# Mutating a nanobody against a Corynebacterium I42 family protein

The target is a protease inhibitor I42 family protein from Corynebacterium.

Target sequence: MLMFRALSVPPPQSLSISEIEEPIVLKPEESVRIGVGWHNLSAGTWYALTEVPSPDIVEVEEVNEDPLDPSIDGAGGNTYLVVTALAPGEGTIRVADCFRQMPDVTGICHDDDGPRPTYTVDIVVKEG

Starting nanobody, numbered sequentially rather than by an antibody scheme: EVQLAESGGGLVEPGGSLRLSCAASGRTSSIKIMGWGRQAPGKQRELVATITNDGDTQYVDSVKGRFTISRDNAKNTVYLQMNSLKPEDTAVYYCNAYVKLSASSLLLSWGQGTQVTVSS

Structure prediction before any mutation:
């Protein structure tokens, strides 16, 4: 029945965090998928969520997809943050891209070449 | 889940000292780094100091030489000794922890905060 399908969660939008330049605007119950990159633990790539919005405003869930080629040893998967709006408000998602080392006191990961990238996206939830 | 409980805030004159405490409970084996941050009125929350499970410490430049982070592993507790306090240090101070979220990720988690007010 059409009414039963109307109660399902809307499909998430998928955006790469490195390409987001403006705040993401949502209404309550809307979702977006934010790609945070490809991570391979055996190769030492991982990330830190150094800031997330209040759980009263949004819910953030990590989703990891299977490796693109599971026949290749050490193949990793793509990681997404699924952000679901709950109530009006504002918040920020900040991600530190990391290689082998933990974040420093400023929330930045380093390697032999210096500081690694961080990514920031603002979330705005408006009245529905 | 990890719970962080701060204490030790208060009102102090410039040049004075305070010692903050943060007790961690719950799934404390998932904690990789503990630390402190602060949020002054009308400003974004900033990180202040961190300490690893091995005892390695880091500080932001604005507090180096004045603040000292330490830990008691048996109690799952970290401390922030704040000396030579300035009005600019007035903020809500939050305990934080980097907690394992997945095999490839950490989440920075925060406590509820304790108010520190430095005023003449």
């Amino acid at each position: 029945m059409l009414m039963f399908r109307a109660l399902s969660v809307p499909p998430p939008q998928s955006l790469s965090i490195s390409e987001i330049e403006e705040p993401i605007v949502l209404k309550p119950e809307e979702s977006v998928r934010i790609g945070v990159g490809w991570h391979n633990l055996s190769a030492g790539t991982w990330y830190a969520l150094t800031e997330v919005p209040s759980p009263d405003i949004v819910e953030v869930e990590e989703v990891n997809e299977d490796p693109l080629d599971p026949s290749i040893d050490g193949a990793g998967g793509n990681t997404y943050l699924v952000v679901t709006a709950l109530a009006p408000g504002e918040g920020t998602i900040r991600v530190a891209d990391c290689f082998r080392q933990m974040p420093d006191v400023t929330g930045i990961c380093h390697d032999d070449d210096g500081p690694r990238p961080t990514y920031t996206v603002d979330i705005v939830v408006k009245e529905g | 889940e990890v719970q962080l409980a701060e204490s030790g805030g208060g009102l102090v004159e410039p040049g004075g000292s305070l010692r903050l405490s943060c007790a961690a409970s719950g799934r404390t084996s998932s904690i990789k780094i503990m630390g402190w941050g602060r949020q002054a009125p009308g400003k974004q929350r900033e990180l202040v100091a961190t300490i690893t499970n091995d005892g390695d410490t880091q500080y932001v430049d604005s507090v180096k030489g004045r603040f000292t982070i330490s830990r008691d592993n048996a109690k799952n507790t970290v401390y922030l000794q704040m000396n030579s306090l300035k009005p600019e240090d007035t903020a809500v101070y939050y305990c934080n922890a980097y907690v394992k979220l997945s095999a490839s990720s950490l989440l920075l988690s925060w406590g509820q905060g304790t108010q520190v007010t430095v005023s003449s």

All structures and effects described here come from a structure prediction model, not from measurement, and real binding may differ.

## 1. Positions 50, 98 and 103

The first variant changed the starting design's threonine 50 to tryptophan in CDR2, and tyrosine 98 to arginine and alanine 103 to asparagine in CDR3. It was predicted to bind far worse.

Thr50 had rested against the target's Val105, and Tyr98 against its Thr50 and Pro103. Trading an aromatic ring for a charge may have spoiled that packing, but the model could not place the variant reliably.

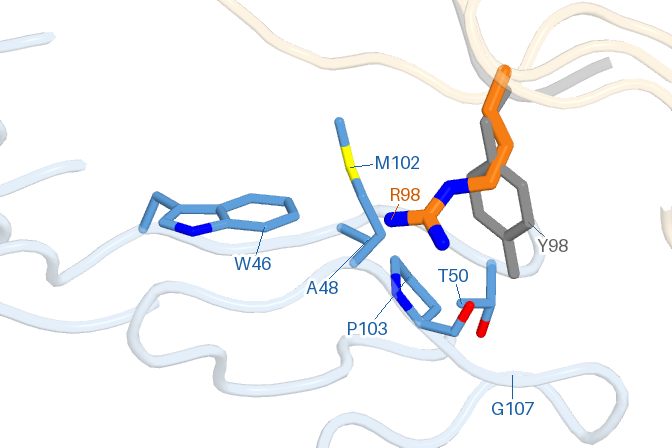
Tyrosine 98 to arginine, overlaid on the earlier pose near target Ala48, Thr50 and Pro103, with the old side chain gray, the new one orange and target residues blue. Each close-up shows one of several predicted models, with close polar atoms joined by dashes; some don't hold up in repeat predictions, and the text doesn't count them.

## 2. Positions 103, 104 and 106

In CDR3, alanine 103 went to leucine, serine 104 to histidine and leucine 106 to isoleucine. The modelled interaction got much weaker.

The backbone of Ser104 had hydrogen-bonded to the target's Tyr47, and that of Leu106 to Tyr47 and Leu49, much as neighbouring strands pair. With no dependable structure for the variant, the cause remained unclear.

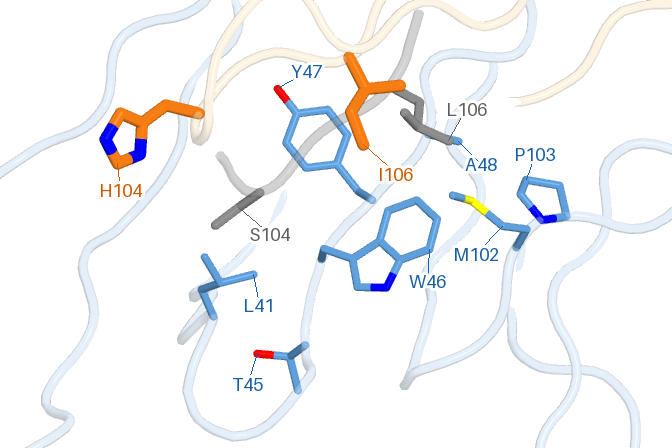
Serine 104 to histidine and leucine 106 to isoleucine, overlaid on the earlier pose near target Trp46, Tyr47 and Met102.

## 3. Positions 98, 101, 102 and 107

This CDR3 variant combined tyrosine 98 to histidine, leucine 101 to tyrosine, serine 102 to isoleucine and leucine 107 to phenylalanine. The set was predicted to be highly damaging.

Isoleucine cannot make Ser102's hydrogen bond to the target's Glu62, and phenylalanine may fit differently where Leu107 met the target's Leu49. These are guesses, since no convincing complex emerged.

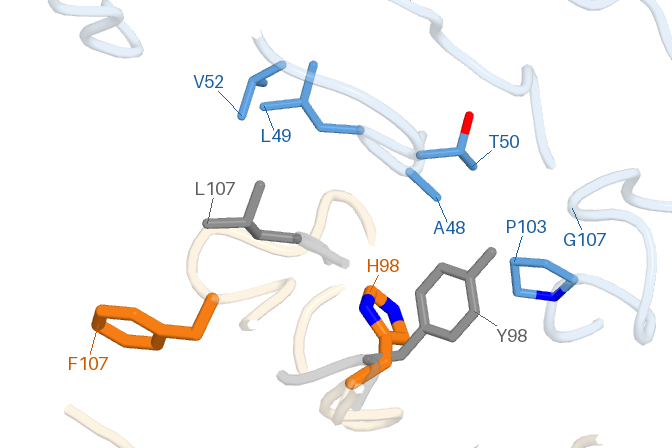
Tyrosine 98 to histidine and leucine 107 to phenylalanine, overlaid on the earlier pose near target Leu49, Thr50 and Pro103.

## 4. Positions 104, 105 and 108

Changing CDR3's serine 104 to aspartate, serine 105 to threonine and leucine 108 to isoleucine gave far worse predicted binding.

Ser105 had hydrogen-bonded to the target's Glu62, while Leu108 paired its backbone with Leu49 and touched Thr50. The variant's position was uncertain, but an aspartate near the acidic Glu62 could have been repelled.

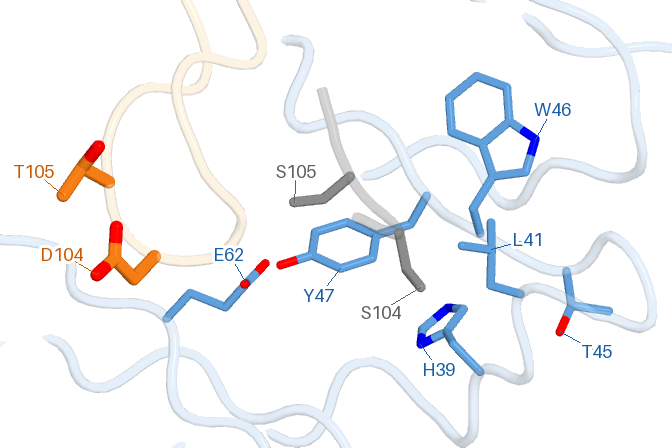
Serine 104 to aspartate and serine 105 to threonine, overlaid on the earlier pose near target Tyr47 and Glu62.

## 5. Positions 104 to 107

Along CDR3, serine 104 became tyrosine, serine 105 became asparagine, and leucines 106 and 107 both became valine. The modelled interaction weakened sharply.

Leu106 had reached the target's Trp46 and Met102, and Leu107 its Leu49. The shorter valines might fall short of these hydrophobic partners, though the prediction was too unsure to show it.

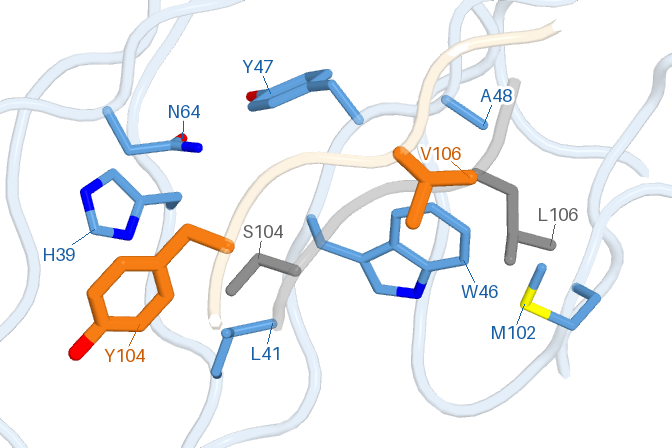
Serine 104 to tyrosine and leucine 106 to valine, with target Trp46, Tyr47 and Met102.

## 6. Positions 104, 105 and 108

Serine 104 to threonine, serine 105 to arginine and leucine 108 to proline, all in CDR3, were together predicted to be very damaging.

No trustworthy arrangement was found. Proline lacks a backbone NH and restricts the chain, so it may have disrupted the pairing of position 108 with the target's Leu49. The starting design remained the reference.

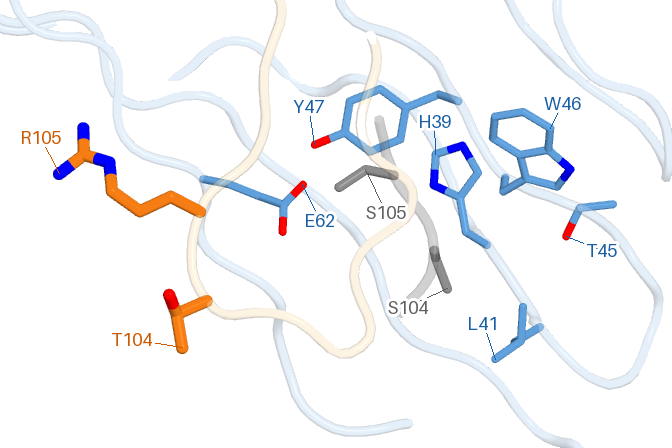
Serine 104 to threonine and serine 105 to arginine, overlaid on the earlier pose near target Tyr47 and Glu62.

## 7. Positions 101 and 104

With leucine 101 to tryptophan and serine 104 to histidine in CDR3, the nanobody was predicted to bind better, and this variant became the reference.

Leu101 had only grazed the target, whereas the broad tryptophan ring lay across Leu49, Val60, Glu61, Glu62 and Leu81. His104 kept the backbone bond to the target's Tyr47, nestled among His39, Tyr47, Asn64 and Gly74, and hydrogen-bonded to Glu62 and the Ala75 backbone. Both rings seem to have filled underused space, outweighing the loss of Ser105's bond to Glu62. Histidine 104 was also in variant 2, so that result probably depended on its companions.

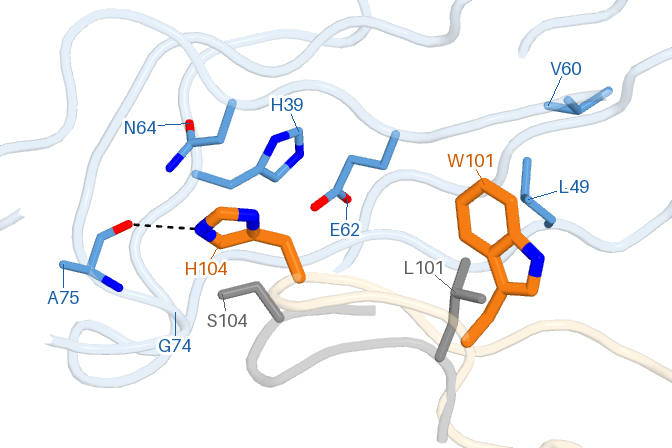
Leucine 101 to tryptophan and serine 104 to histidine, with target His39, Leu49, Val60, Glu62 and Ala75.

## 8. Positions 98 and 102

Tyrosine 98 to tryptophan and serine 102 to alanine, both in CDR3, made the modelled interaction weaker.

Trp98 touched the same target residues as the tyrosine: Ala48, Thr50 and Pro103. Ala102 stayed against the target's Glu62 but lost serine's hydrogen bond to it. That may have been a cost here, even though the His104 backbone gained a bond to Glu62.

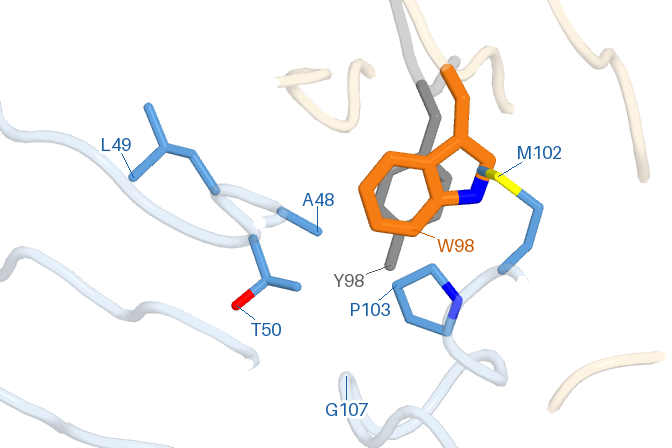
Tyrosine 98 to tryptophan, with target Ala48, Thr50 and Pro103.

## 9. Positions 50, 58 and 105

Threonine 50 to methionine and glutamine 58 to glutamate in CDR2 came with serine 105 to glycine in CDR3. The combination was predicted to be advantageous and became the reference.

The longer Met50 extended its contact from the target's Val105 to Pro103 and Asp104. Glu58 lacked glutamine's hydrogen bond to that valine's backbone and sat near the like-charged Asp104, so it may have been a passenger. Gly105 hardly met the target, but Trp101 now touched the target's Tyr47 and Ser102 hydrogen-bonded to it. Removing a side chain perhaps let the loop settle closer.

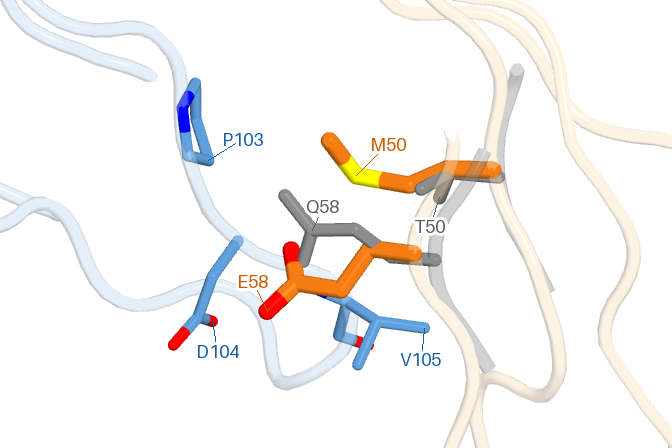
Threonine 50 to methionine and glutamine 58 to glutamate, with target Pro103, Asp104 and Val105.

## 10. Positions 102 and 103

CDR3's serine 102 was changed to alanine and alanine 103 to glutamine. Predicted binding was much worse.

Ala102 gave up hydrogen bonds to the target's Tyr47 and Glu62. Gln103 kept the backbone bond to Glu62, but its longer side chain added nothing. The lost bonds may have contributed, though the contacts do not clearly explain so large a drop.

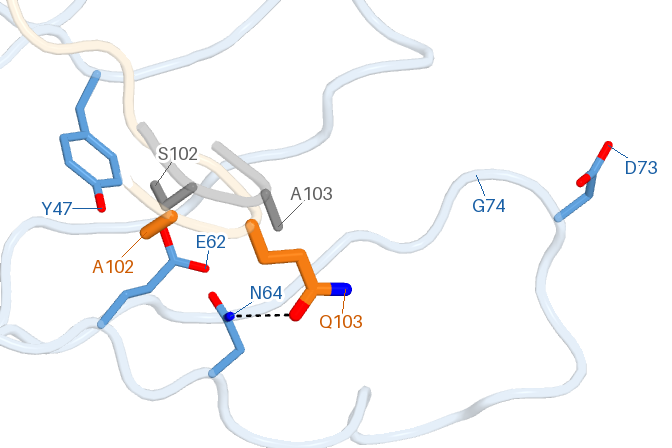
Serine 102 to alanine and alanine 103 to glutamine, with target Tyr47, Glu62 and Asn64.

## 11. Positions 58 and 105

Glutamate 58 to isoleucine in CDR2, paired with glycine 105 to tryptophan in CDR3, was predicted to bind far worse.

Isoleucine removed the negative charge beside the target's Asp104, but the model no longer settled on a binding mode. Plausibly, tryptophan was too large for the space glycine had left beside the target's Tyr47 and Glu62.

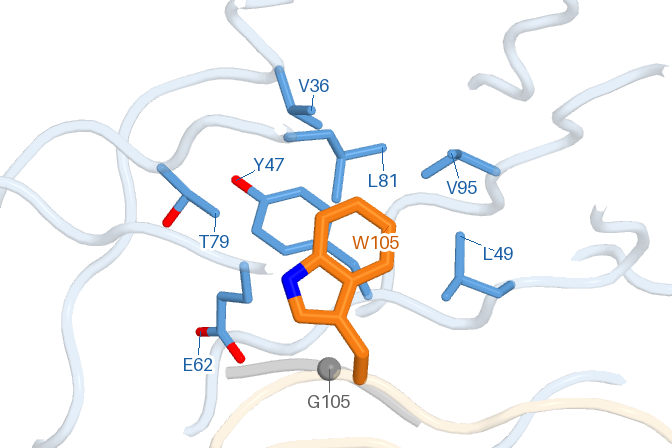
Glycine 105 to tryptophan, with target Tyr47, Leu49 and Glu62.

## 12. Positions 101, 104 and 105

Tryptophan 101 to leucine, histidine 104 to serine and glycine 105 to serine restored the original CDR3. The modelled interaction became far weaker.

Of tryptophan's wide patch on the target, Leu101 retained only Glu62. Ser104 kept just the backbone bond to Tyr47, and Ser105's recovered bond to Glu62 did not compensate. The CDR2 mutations were still present, so the reference evidently relied on these CDR3 residues as a group.

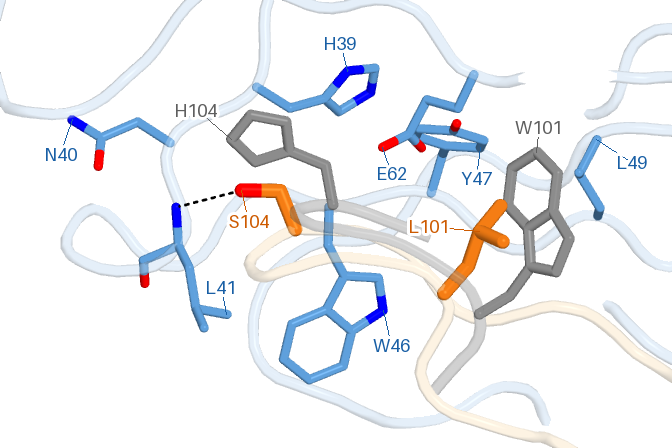
Tryptophan 101 to leucine and histidine 104 to serine, with target His39, Tyr47, Leu49 and Glu62.

## 13. Positions 101, 103, 104 and 108

The next CDR3 mutations were tryptophan 101 to valine, alanine 103 to serine, histidine 104 to arginine and leucine 108 to glycine. They were predicted to be severely damaging.

The complex could not be modelled with confidence. Valine probably could not cover the target surface from Leu49 to Leu81 as tryptophan had, and glycine had no side chain to offer the target's Thr50.

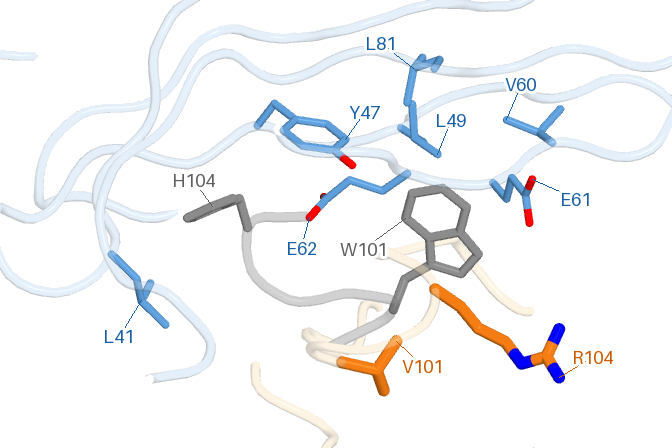
Tryptophan 101 to valine and histidine 104 to arginine, overlaid on the earlier pose near target Leu49, Glu62 and Leu81.

## 14. Positions 104, 107 and 108

After histidine 104 to lysine, leucine 107 to isoleucine and leucine 108 to histidine in CDR3, the nanobody was predicted to bind much worse.

Lysine might seem a good partner for the target's Glu62, but a flexible chain is unlikely to reproduce the histidine ring's fit against His39 and Tyr47. Without a reliable structure, the other mutations could equally be responsible.

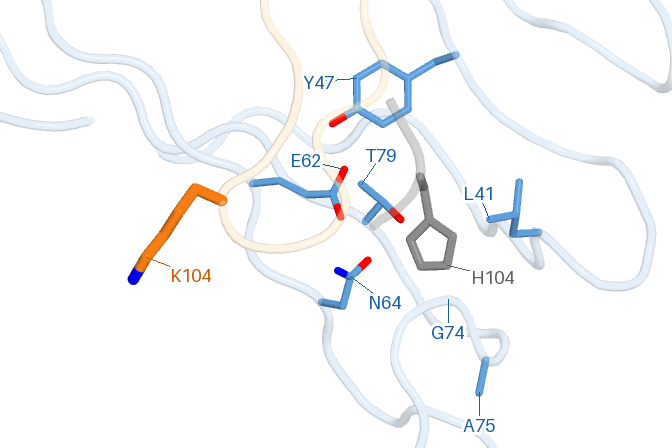
Histidine 104 to lysine, overlaid on the earlier pose near target Tyr47, Glu62, Asn64 and Gly74.

## 15. Positions 98 and 105 to 107

Tyrosine 98 to glutamate, glycine 105 to asparagine, leucine 106 to methionine and leucine 107 to proline, all in CDR3, greatly weakened the modelled interaction.

The docking was again uncertain. Glutamate would bring a charge to the target's Ala48, Thr50 and Pro103, a largely nonpolar patch. Proline, replacing a leucine that touched the target's Leu49 and Val52, could distort the paired backbone on either side.

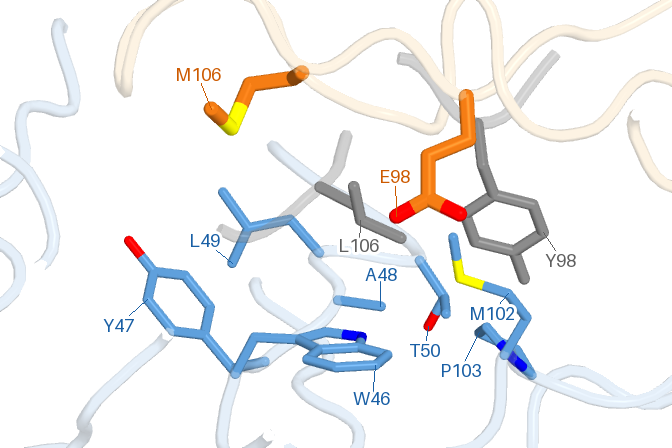
Tyrosine 98 to glutamate and leucine 106 to methionine, overlaid on the earlier pose near target Trp46, Ala48 and Pro103.

## 16. Positions 32, 98, 100 and 102

Lysine 32 to isoleucine in CDR1 joined tyrosine 98 to tryptophan, lysine 100 to proline and serine 102 to alanine in CDR3. This variant was predicted to bind better and took over as the reference.

Ile32 gave the target's Met102 a fully hydrophobic neighbour, and Trp98 added the target's Leu49 to the tyrosine's contacts. Lys100 had only brushed the target's Leu41; Pro100 made no lasting contact but may have stiffened the loop. Ala102 again lost serine's hydrogen bonds. Since Trp98 and Ala102 had fared worse together in variant 8, the gain presumably involved Ile32, Pro100 or the mutations inherited from variant 9.

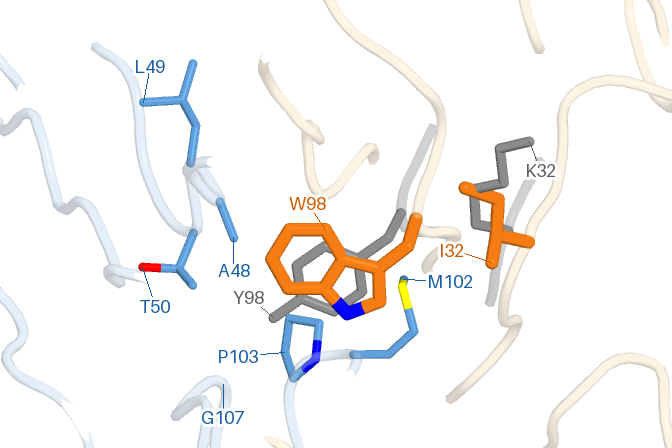
Lysine 32 to isoleucine and tyrosine 98 to tryptophan, with target Leu49, Thr50, Met102 and Pro103.

## 17. Positions 98 and 105 to 107

In CDR3, tryptophan 98 went to tyrosine, glycine 105 to leucine, and leucines 106 and 107 to isoleucine. The result was predicted to bind worse.

Tyr98 lost the target's Ala48 and Leu49. Ile106 kept its backbone bonds but exchanged the target's Trp46 and Met102 for Pro103, while Ile107 matched leucine's contacts. Leu105 gained contact with the target's Tyr47, Leu49 and Glu62, yet Trp101 and His104 both lost their packing against Tyr47, suggesting that the leucine crowded them.

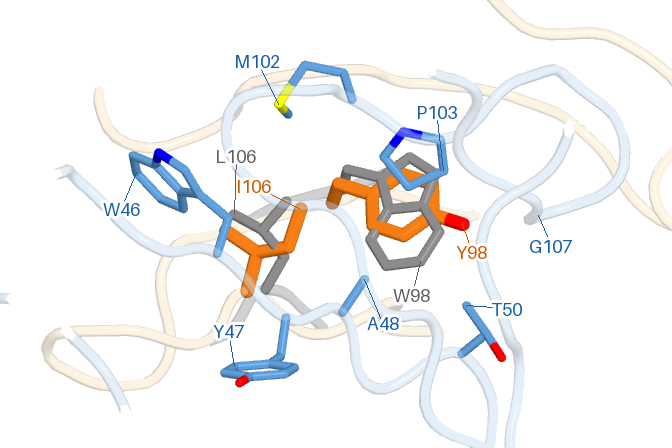
Tryptophan 98 to tyrosine and leucine 106 to isoleucine, with target Trp46, Ala48, Met102 and Pro103.

## What the predictions favor for this target

The best design was variant 16, which also carried the mutations of variants 7 and 9. It was predicted to bind far better than the starting nanobody, with moderate confidence in the modelled interface.

Final sequence: EVQLAESGGGLVEPGGSLRLSCAASGRTSSIIIMGWGRQAPGKQRELVAMITNDGDTEYVDSVKGRFTISRDNAKNTVYLQMNSLKPEDTAVYYCNAWVPWAAHGLLLSWGQGTQVTVSS

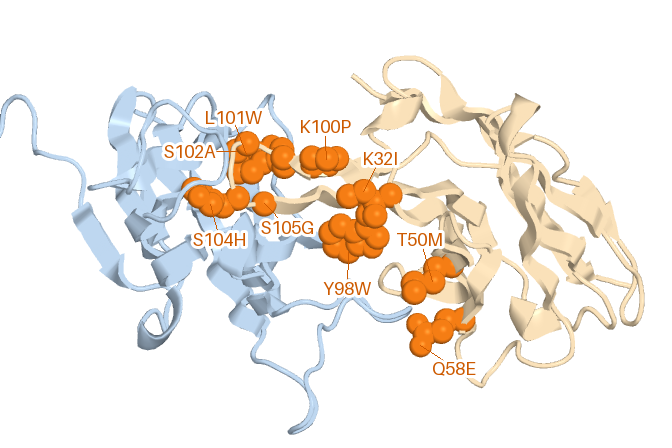
The final complex, with the target pale blue, the nanobody pale orange and the side chains that differ from the start as orange spheres.

The predictions favor a CDR3 whose backbone, at positions 104, 106 and 108, pairs with the target strand at Tyr47 and Leu49, with leucines at 106 to 108 covering the nearby surface. They favor tryptophan at 101, spread over the target's Leu49, Val60 and Leu81, and histidine at 104, which combines ring packing with hydrogen bonds to Glu62, Asn64 and nearby backbone. Glycine at 105 appears to leave both rings room.

The target loop from Met102 to Thr106 was met mostly by hydrophobic side chains: the nanobody's Ile32, Ile33, Met50 and framework Leu47 and Val60, with an aromatic ring at 98 against the target's Pro103.

The predictions argue against a charge at 98, smaller residues at 101, replacing His104, bulk at 105 and proline at 107 or 108. Because every variant carried several mutations, these preferences are inferred from combinations, and none was tested alone.